# Minibinder variants against a bacterial HMA2 domain-containing protein

The target was a bacterial HMA2 domain-containing protein, possibly a single domain of it. Its binding site lay across β-strands rich in polar and charged side chains, beside a hydrophobic loop.

Target sequence: MNKAKVLSEVLEYITITHHTSGRLRLDISSKIRELKDLESYNIDEVFNLKGINEVKVNKILGKVTILYDDKIISKQSLDNLINAKNIDEINLALKELNIA

Starting sequence of the 93-residue minibinder: MRKFTPEEREILEGVADQAILLREYLYERVSEGKSPRAAFRKEGQEIKAAAARIGIPVTLIDPGEGPEGNDLKFDIDGVIYTIDQLAEVAKAQ

Modelled complex:
Amino acid sequence: MNKAKVLSEVLEYITITHHTSGRLRLDISSKIRELKDLESYNIDEVFNLKGINEVKVNKILGKVTILYDDKIISKQSLDNLINAKNIDEINLALKELNIA
Amino acid sequence: MRKFTPEEREILEGVADQAILLREYLYERVSEGKSPRAAFRKEGQEIKAAAARIGIPVTLIDPGEGPEGNDLKFDIDGVIYTIDQLAEVAKAQ
């Protein structure tokens, strides 16, 4: 599975609620259910990053909380990934996070 | 306390899970020298809306200006639940 391809399809539905170094809180728009084949995405592989300690998902409320080691992953690098607007920016952010 | 249907319990489980995270978020806001009030109102409305989709009238009760770490409470049909009580009801059976 290609992480950049998955992110390019889902990032428009994701917004940052709050981001402190080591803890990223996201809102997921309910409109994400409009994606064709969403269930076929390997979403857990997208978050299989070195330095991610925990990913808490609340599908009822559309909330995701990501706990990470800020000595491995920088706050700015994650901000760049979530705020990326196209596949080129996504690939650049993933490279910065040392992800293929 | 009234009995909840399986569908209602699924929603309440999601509410209880998020309430734990919201408590951490509100504490984090306060530790940063910021007011937790906007986050409380926003997430309280989101919880109320999610439950309303299946007809459950859930309202978060403002814990007031007490010490950080006081549990959030929920008014459901006039009955007050703590996070622990709500989680217990949600996983009942």

All structures and binding effects described here were predicted by computation, and none is an experimental finding. Each step made one or more swaps in the binder and was compared with the parent sequence, meaning the best design up to that point.

At the start, binder helix 1 ran from the target's loop residues I60 and L61, past target N58 and R25, to target H18 and T20. Binder helix 2 faced target D27, L61 and K63.

## Around target H18 and K63

Step 1 tested E32H for its effect on binding, and the prediction was unfavorable. Binder E32, in helix 1, had hydrogen-bonded to target H18. The variant could not be placed reliably on the target, but a carboxylate probably suited that histidine better than a second imidazole did. The swap was dropped.

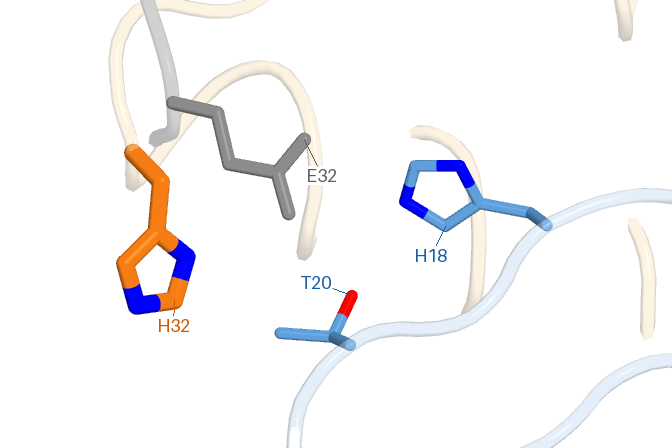
E32H laid onto the parent's pose near target H18 and T20, with the old side chain gray, the new one orange and target residues blue. Throughout, dashed lines are the polar contacts of just the one model drawn; a bond that most other predictions lack is treated as absent in the text.

After I11Y/R29H/E46M in step 2, the binder was predicted to hold the target far more loosely than the parent sequence did. In helix 1, binder I11 had rested against target I60 and binder R29 had grazed target H18. In helix 2, binder E46 had formed a salt bridge with target K63 while lying near the like-charged target D27. Methionine would remove both the attraction and the repulsion, but with no dependable structure the loss could not be traced to one swap. None was kept.

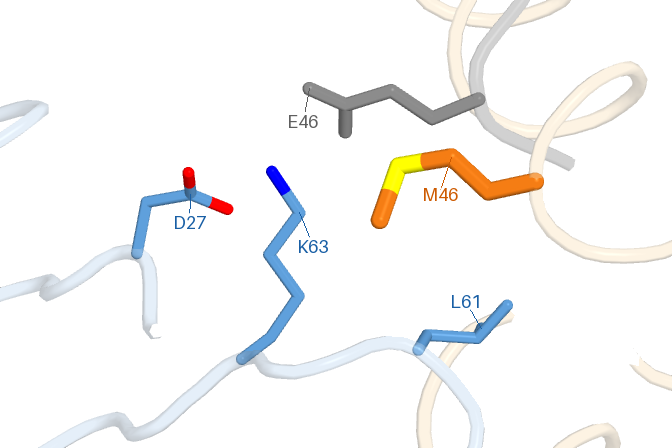
E46M with target D27, L61 and K63.

Under R29L alone in step 3, predicted binding was far better. Where the arginine had only brushed target H18, the leucine packed against it. A compact hydrophobic side chain plausibly covered the histidine ring better than a long, charged one, and it also removed a positive charge near an arginine-bearing surface. This variant became the parent sequence.

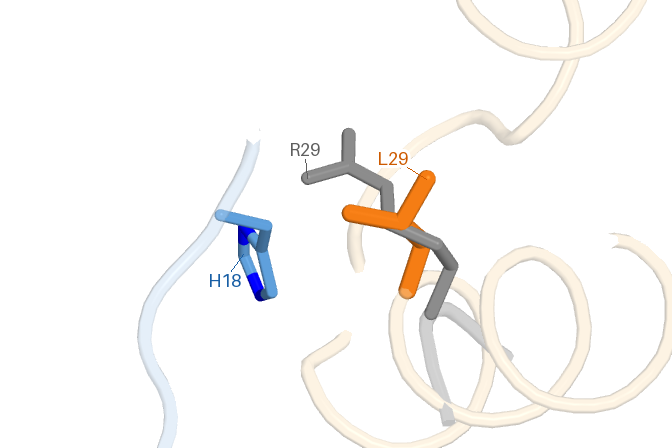
R29L with target H18.

With Q18M/L21P/K42E present in step 4, modelled binding appeared greatly diminished, and the set was discarded. Binder Q18 had lain against target L61 and K63, while binder L21 had touched target K56 and made a backbone hydrogen bond to target R25. Binder K42, in helix 2, had formed a salt bridge with target D27. No reliable pose emerged. Proline may have strained helix 1, and glutamate may have been repelled by target D27.

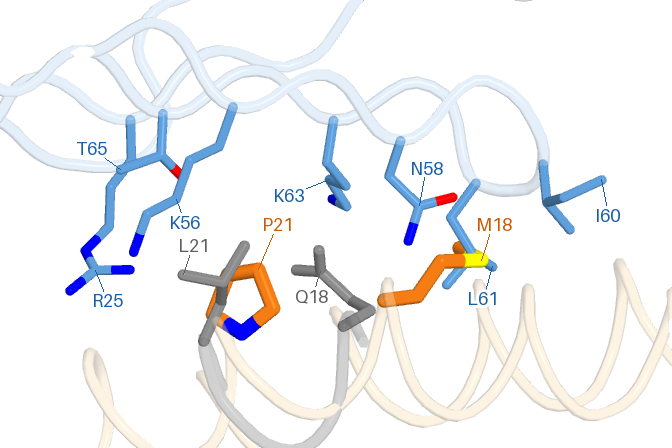
Q18M and L21P laid onto the parent's pose, with target residues including R25, K56, L61 and K63.

Step 5 evaluated K34Q, and the predicted effect was neutral. At this binder loop position, lysine and glutamine both only skimmed target H18, so the charge seemed to matter little. The parent sequence stayed as it was.

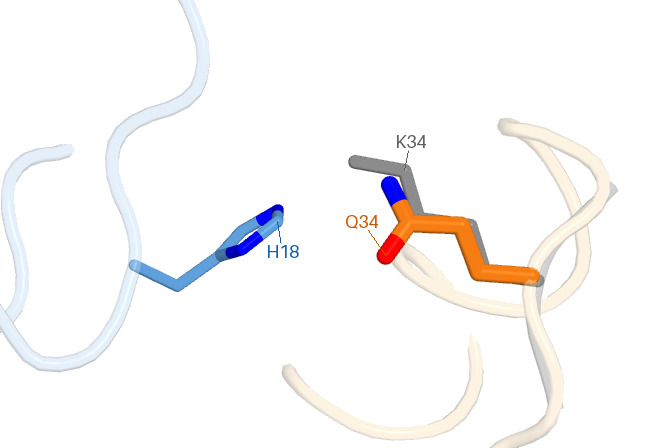
K34Q with target H18.

After S35N in step 6, the binder was expected to hold on about as tightly as the parent sequence. Neither side chain at this loop position made lasting contact with the target, which fitted the result. The swap was not carried forward.

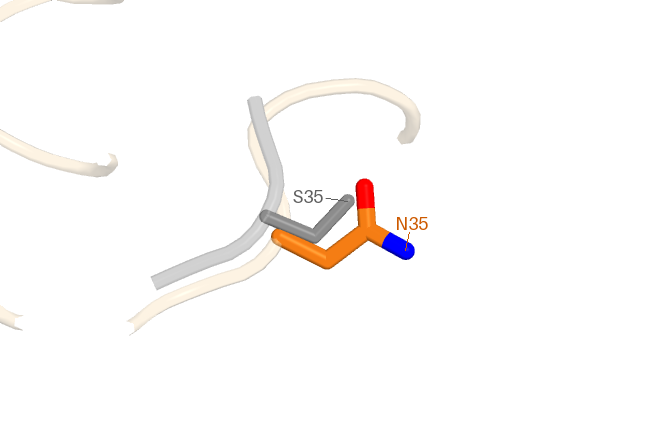
S35N, with no target residue near enough to be drawn.

## The target's hydrophobic loop and strand arginines

Under I11Y/K42Y/A50W in step 7, computed binding was far worse. Binder I11 had packed against target I60, and binder A50, in helix 2, had sat at the edge of target I60 and L61. Large aromatic rings may have crowded this loop, and tyrosine could not preserve the salt bridge from binder K42 to target D27. No trustworthy complex was available to check either idea, and all three swaps were dropped.

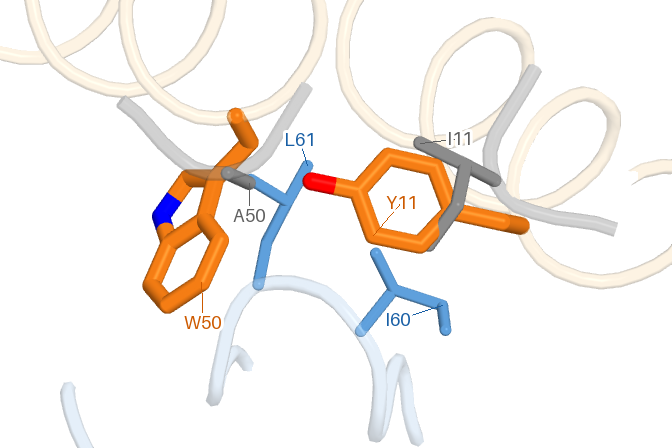
A50W and I11Y laid onto the parent's pose beside target I60 and L61.

In the presence of E24K in step 8, predicted binding appeared sharply reduced. Binder E24, in helix 1, had made only glancing contact with target R25, and the lysine instead grazed target E54. The binder shifted, so that its L21 lost the backbone hydrogen bond to target R25 and its Y25 left target T17 and H18. The negative charge may have helped to align the helix despite making little direct contact. The parent sequence was retained.

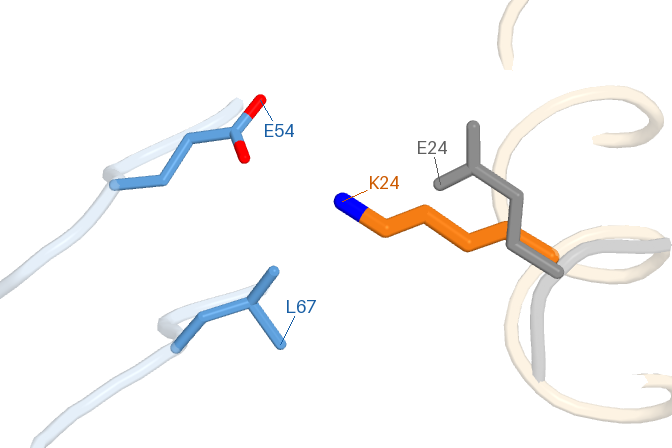
E24K with target E54 and L67, the parent binder laid onto the new pose.

Step 9 assessed E28P, and the prediction was strongly unfavorable. Binder E28 had formed salt bridges with target R23 and R25. Proline has no charge to offer them and lacks the amide hydrogen that a helix uses, so either defect could have contributed. The variant had no well-defined pose and was set aside.

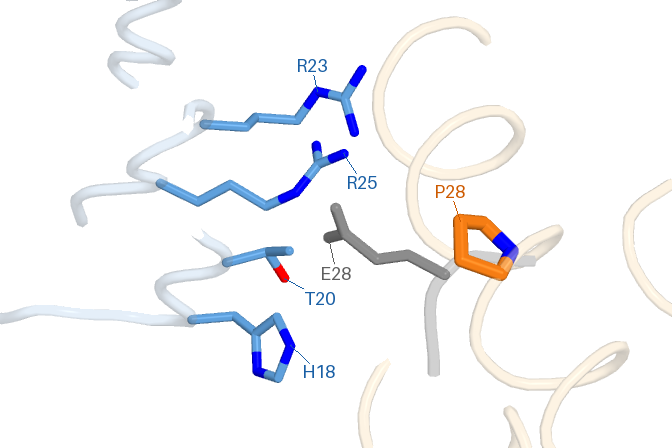
E28P laid onto the parent's pose near target H18, T20, R23 and R25.

After I11M/L21P/Y25E in step 10, the modelled grip on the target was looser than that of the parent sequence. Binder M11 still met target I60, now joined by binder E10. Binder P21 kept the backbone hydrogen bond to target R25 but lost contact with target K56, and binder E25 kept target H18 and R25 but lost target T17. Thinner packing along helix 1 was a plausible cause, though no swap was isolated. The set was not kept.

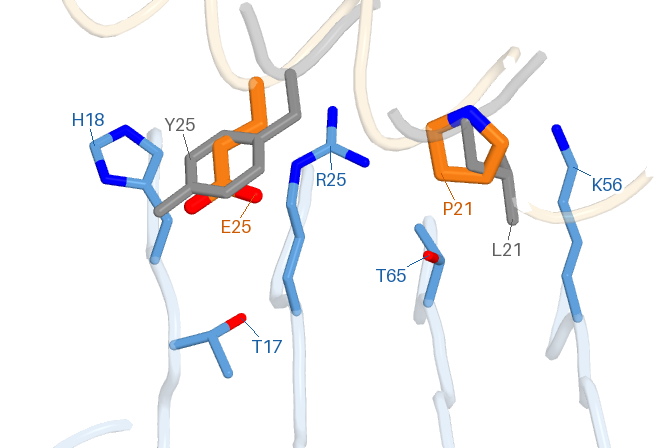
Y25E and L21P with target T17, H18, R25, K56 and T65.

Under G14I/E28Q/E32S in step 11, binding was predicted to be far worse, so the parent sequence stood. The backbone of binder G14 had hydrogen-bonded to target N58, a close approach that isoleucine could obstruct. The other swaps removed the charges of binder E28, which had paired with target R23 and R25, and binder E32, which had hydrogen-bonded to target H18 and T20. The new contacts could not be established.

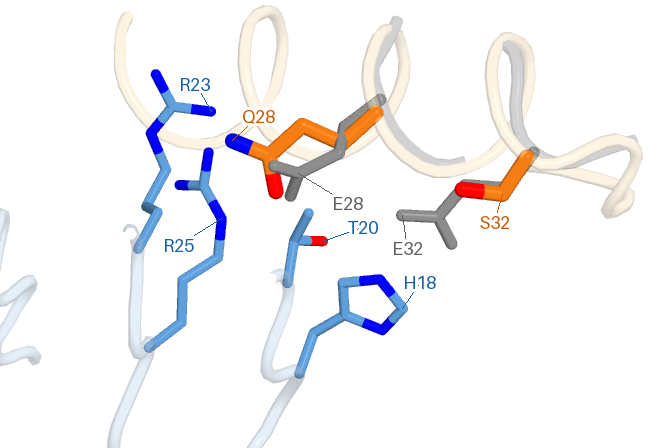
E28Q and E32S laid onto the parent's pose near target H18, T20, R23 and R25.

## Polar contacts along both binder helices

With D17R/K42Y/I47T in step 12, computed binding appeared much weaker. Binder D17, in helix 1, had lightly touched target N58. In helix 2, binder K42 had paired with target D27, and binder I47 had leaned on target L61. Losing an ion pair and a hydrophobic contact together may have loosened helix 2, although the pose was too uncertain to show it. The swaps were dropped.

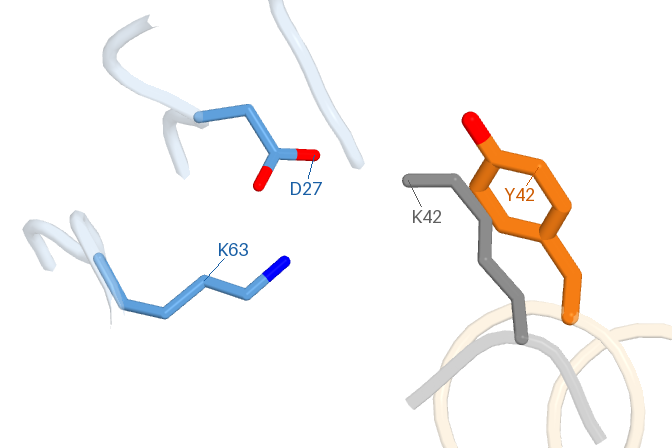
K42Y laid onto the parent's pose beside target D27 and K63.

Step 13 examined I11F/E28I/E32K, and the computed verdict was strongly unfavorable. Phenylalanine added bulk where binder I11 had met target I60. Isoleucine removed the acid facing target R23 and R25, and lysine reversed the charge beside target H18 and T20. No convincing pose resulted, perhaps because helix 1 no longer complemented this basic patch. The parent sequence was unchanged.

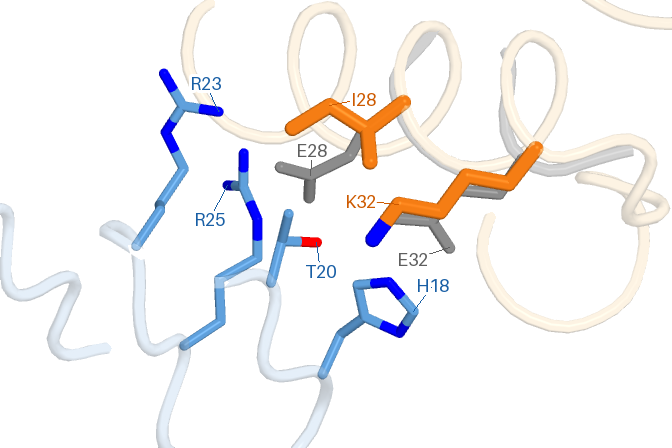
E28I and E32K laid onto the parent's pose near target H18, T20, R23 and R25.

After E32D/E43Q/E46Q in step 14, the binder was predicted to hold on far more loosely than the parent sequence. Aspartate kept the charge of binder E32 but may have been too short to reach target H18 and T20. The glutamines neutralized two helix 2 acids near target K63, which binder E46 had bridged and binder E43 had only grazed. These explanations stayed tentative without a reliable structure, and the set was discarded.

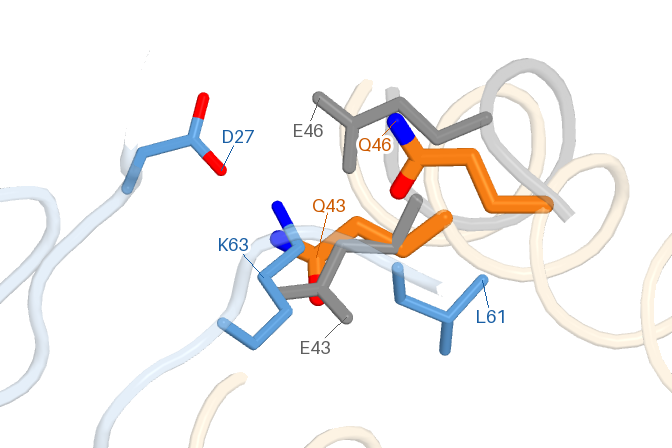
E46Q and E43Q with target D27, L61 and K63.

Under I11V/Y25F/E28Q in step 15, modelled binding was far worse. Binder V11 still packed against target I60, but binder F25 lost target T17. Binder Q28 made hydrogen bonds to target T20 and R23 in place of the salt bridges to target R23 and R25. Binder L21 and E32 also lost their hydrogen bonds to the target.

New contacts from binder E10, E43 and A50, to target I60, R25 and L61 respectively, evidently did not compensate. Together, these conservative-looking swaps seemed to disturb the polar network, and none was kept.

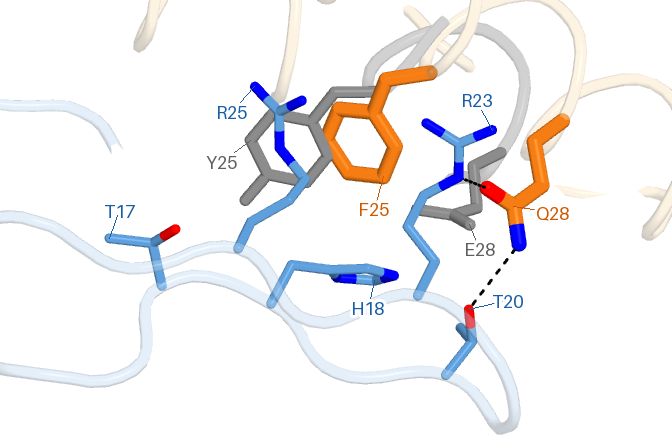
Y25F and E28Q with target T17, H18, T20, R23 and R25.

## Binder helix 1 and the periphery

In the presence of A16S/L21Y/K34Q in step 16, predicted binding appeared enhanced. Binder position 16 made no steady contact before or after, and binder position 34 still only skimmed target H18. Binder Y21 merely brushed target R25, giving up the backbone hydrogen bond to it and the packing on target K56. Elsewhere, binder Q18 gained a hydrogen bond to target N58, binder A50 replaced binder I47 against target L61, and binder R53 no longer lay near the like-charged target R33.

The contacts at the swapped positions did not explain the gain, which may have come from a subtle reseating. K34Q alone had been neutral, but the other two swaps were not separated. All three entered the parent sequence.

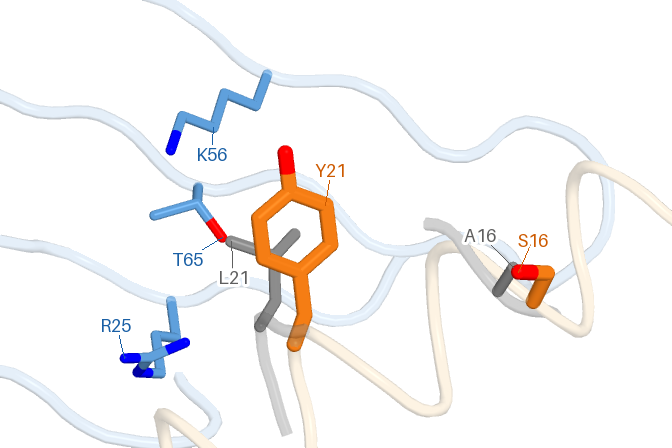
L21Y and A16S with target R25, K56 and T65.

Step 17 tested L29V/E32D/E43F, and the prediction was strongly unfavorable. Binder L29 had packed against target H18, binder E32 had hydrogen-bonded to target H18 and T20, and binder E43 had by now formed a salt bridge with target K63. Valine and aspartate may have fallen short of their partners, and phenylalanine could form no ion pair. The variant lacked a credible pose and was dropped.

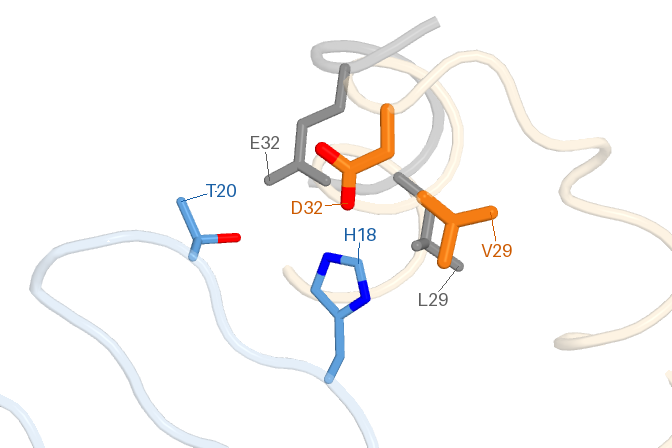
E32D and L29V laid onto the parent's pose near target H18 and T20.

After P67A in step 18, the binder was expected to hold the target more loosely than the parent sequence did. Neither residue at this binder loop position made steady target contact, though binder A50 lost its packing on target L61. Direct contacts offered no explanation, but proline may have stiffened the loop and supported the fold. The swap was not kept.

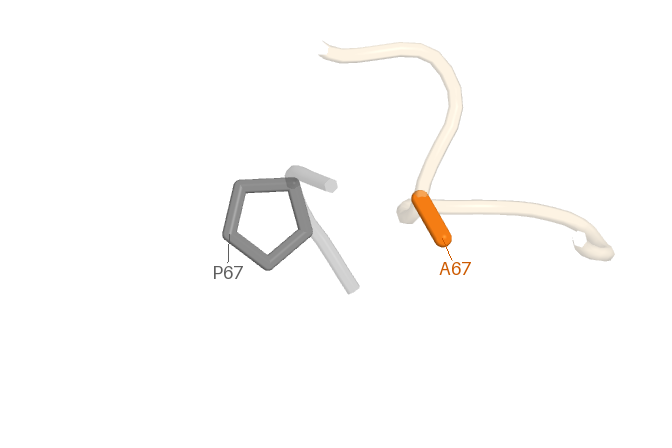
P67A with the parent binder laid onto the new pose and no target residue near enough to be drawn.

## The whole interface

The best design came from step 16 and carried A16S/L21Y/R29L/K34Q. It was predicted to bind far better than the starting design, with a confidently modelled interface.

Final sequence: MRKFTPEEREILEGVSDQAIYLREYLYELVSEGQSPRAAFRKEGQEIKAAAARIGIPVTLIDPGEGPEGNDLKFDIDGVIYTIDQLAEVAKAQ

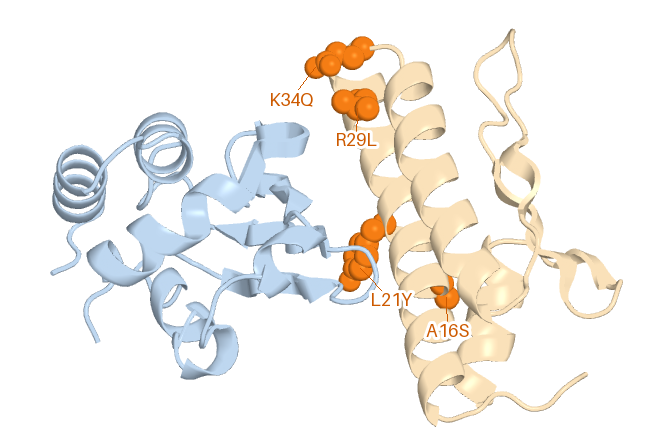
The final complex, with the target pale blue, the binder pale orange and side chains that differ from the start as orange spheres.

The predictions favored a binder whose helix 1 combined acids with close packing across the target's strands. That meant glutamate at binder position 28 for target R23 and R25, glutamate at binder position 32 for target H18 and T20, and an acid nearby at binder position 24. Leucine at binder position 29, against target H18, gave the clearest gain from a single swap. The best design also kept binder Y25 over target T17, H18 and R25.

Near the target's hydrophobic loop, the favored design used modest nonpolar side chains, with binder I11 on target I60 and binder A50 on target L61, while binder G14 and Q18 hydrogen-bonded to target N58. Helix 2 supplied complementary charges, with binder K42 facing target D27 and binder E43 and E46 facing target K63. These positions and binder Y25 were changed only in combinations, so their individual needs were less certain.

The predictions tolerated polar swaps at binder loop positions 34 and 35. They disfavored removing or reversing the helix 1 acids at binder positions 24, 28 and 32, putting proline in that helix, and replacing binder P67 with alanine. More tentatively, they also argued against bulky aromatics next to target I60 and L61.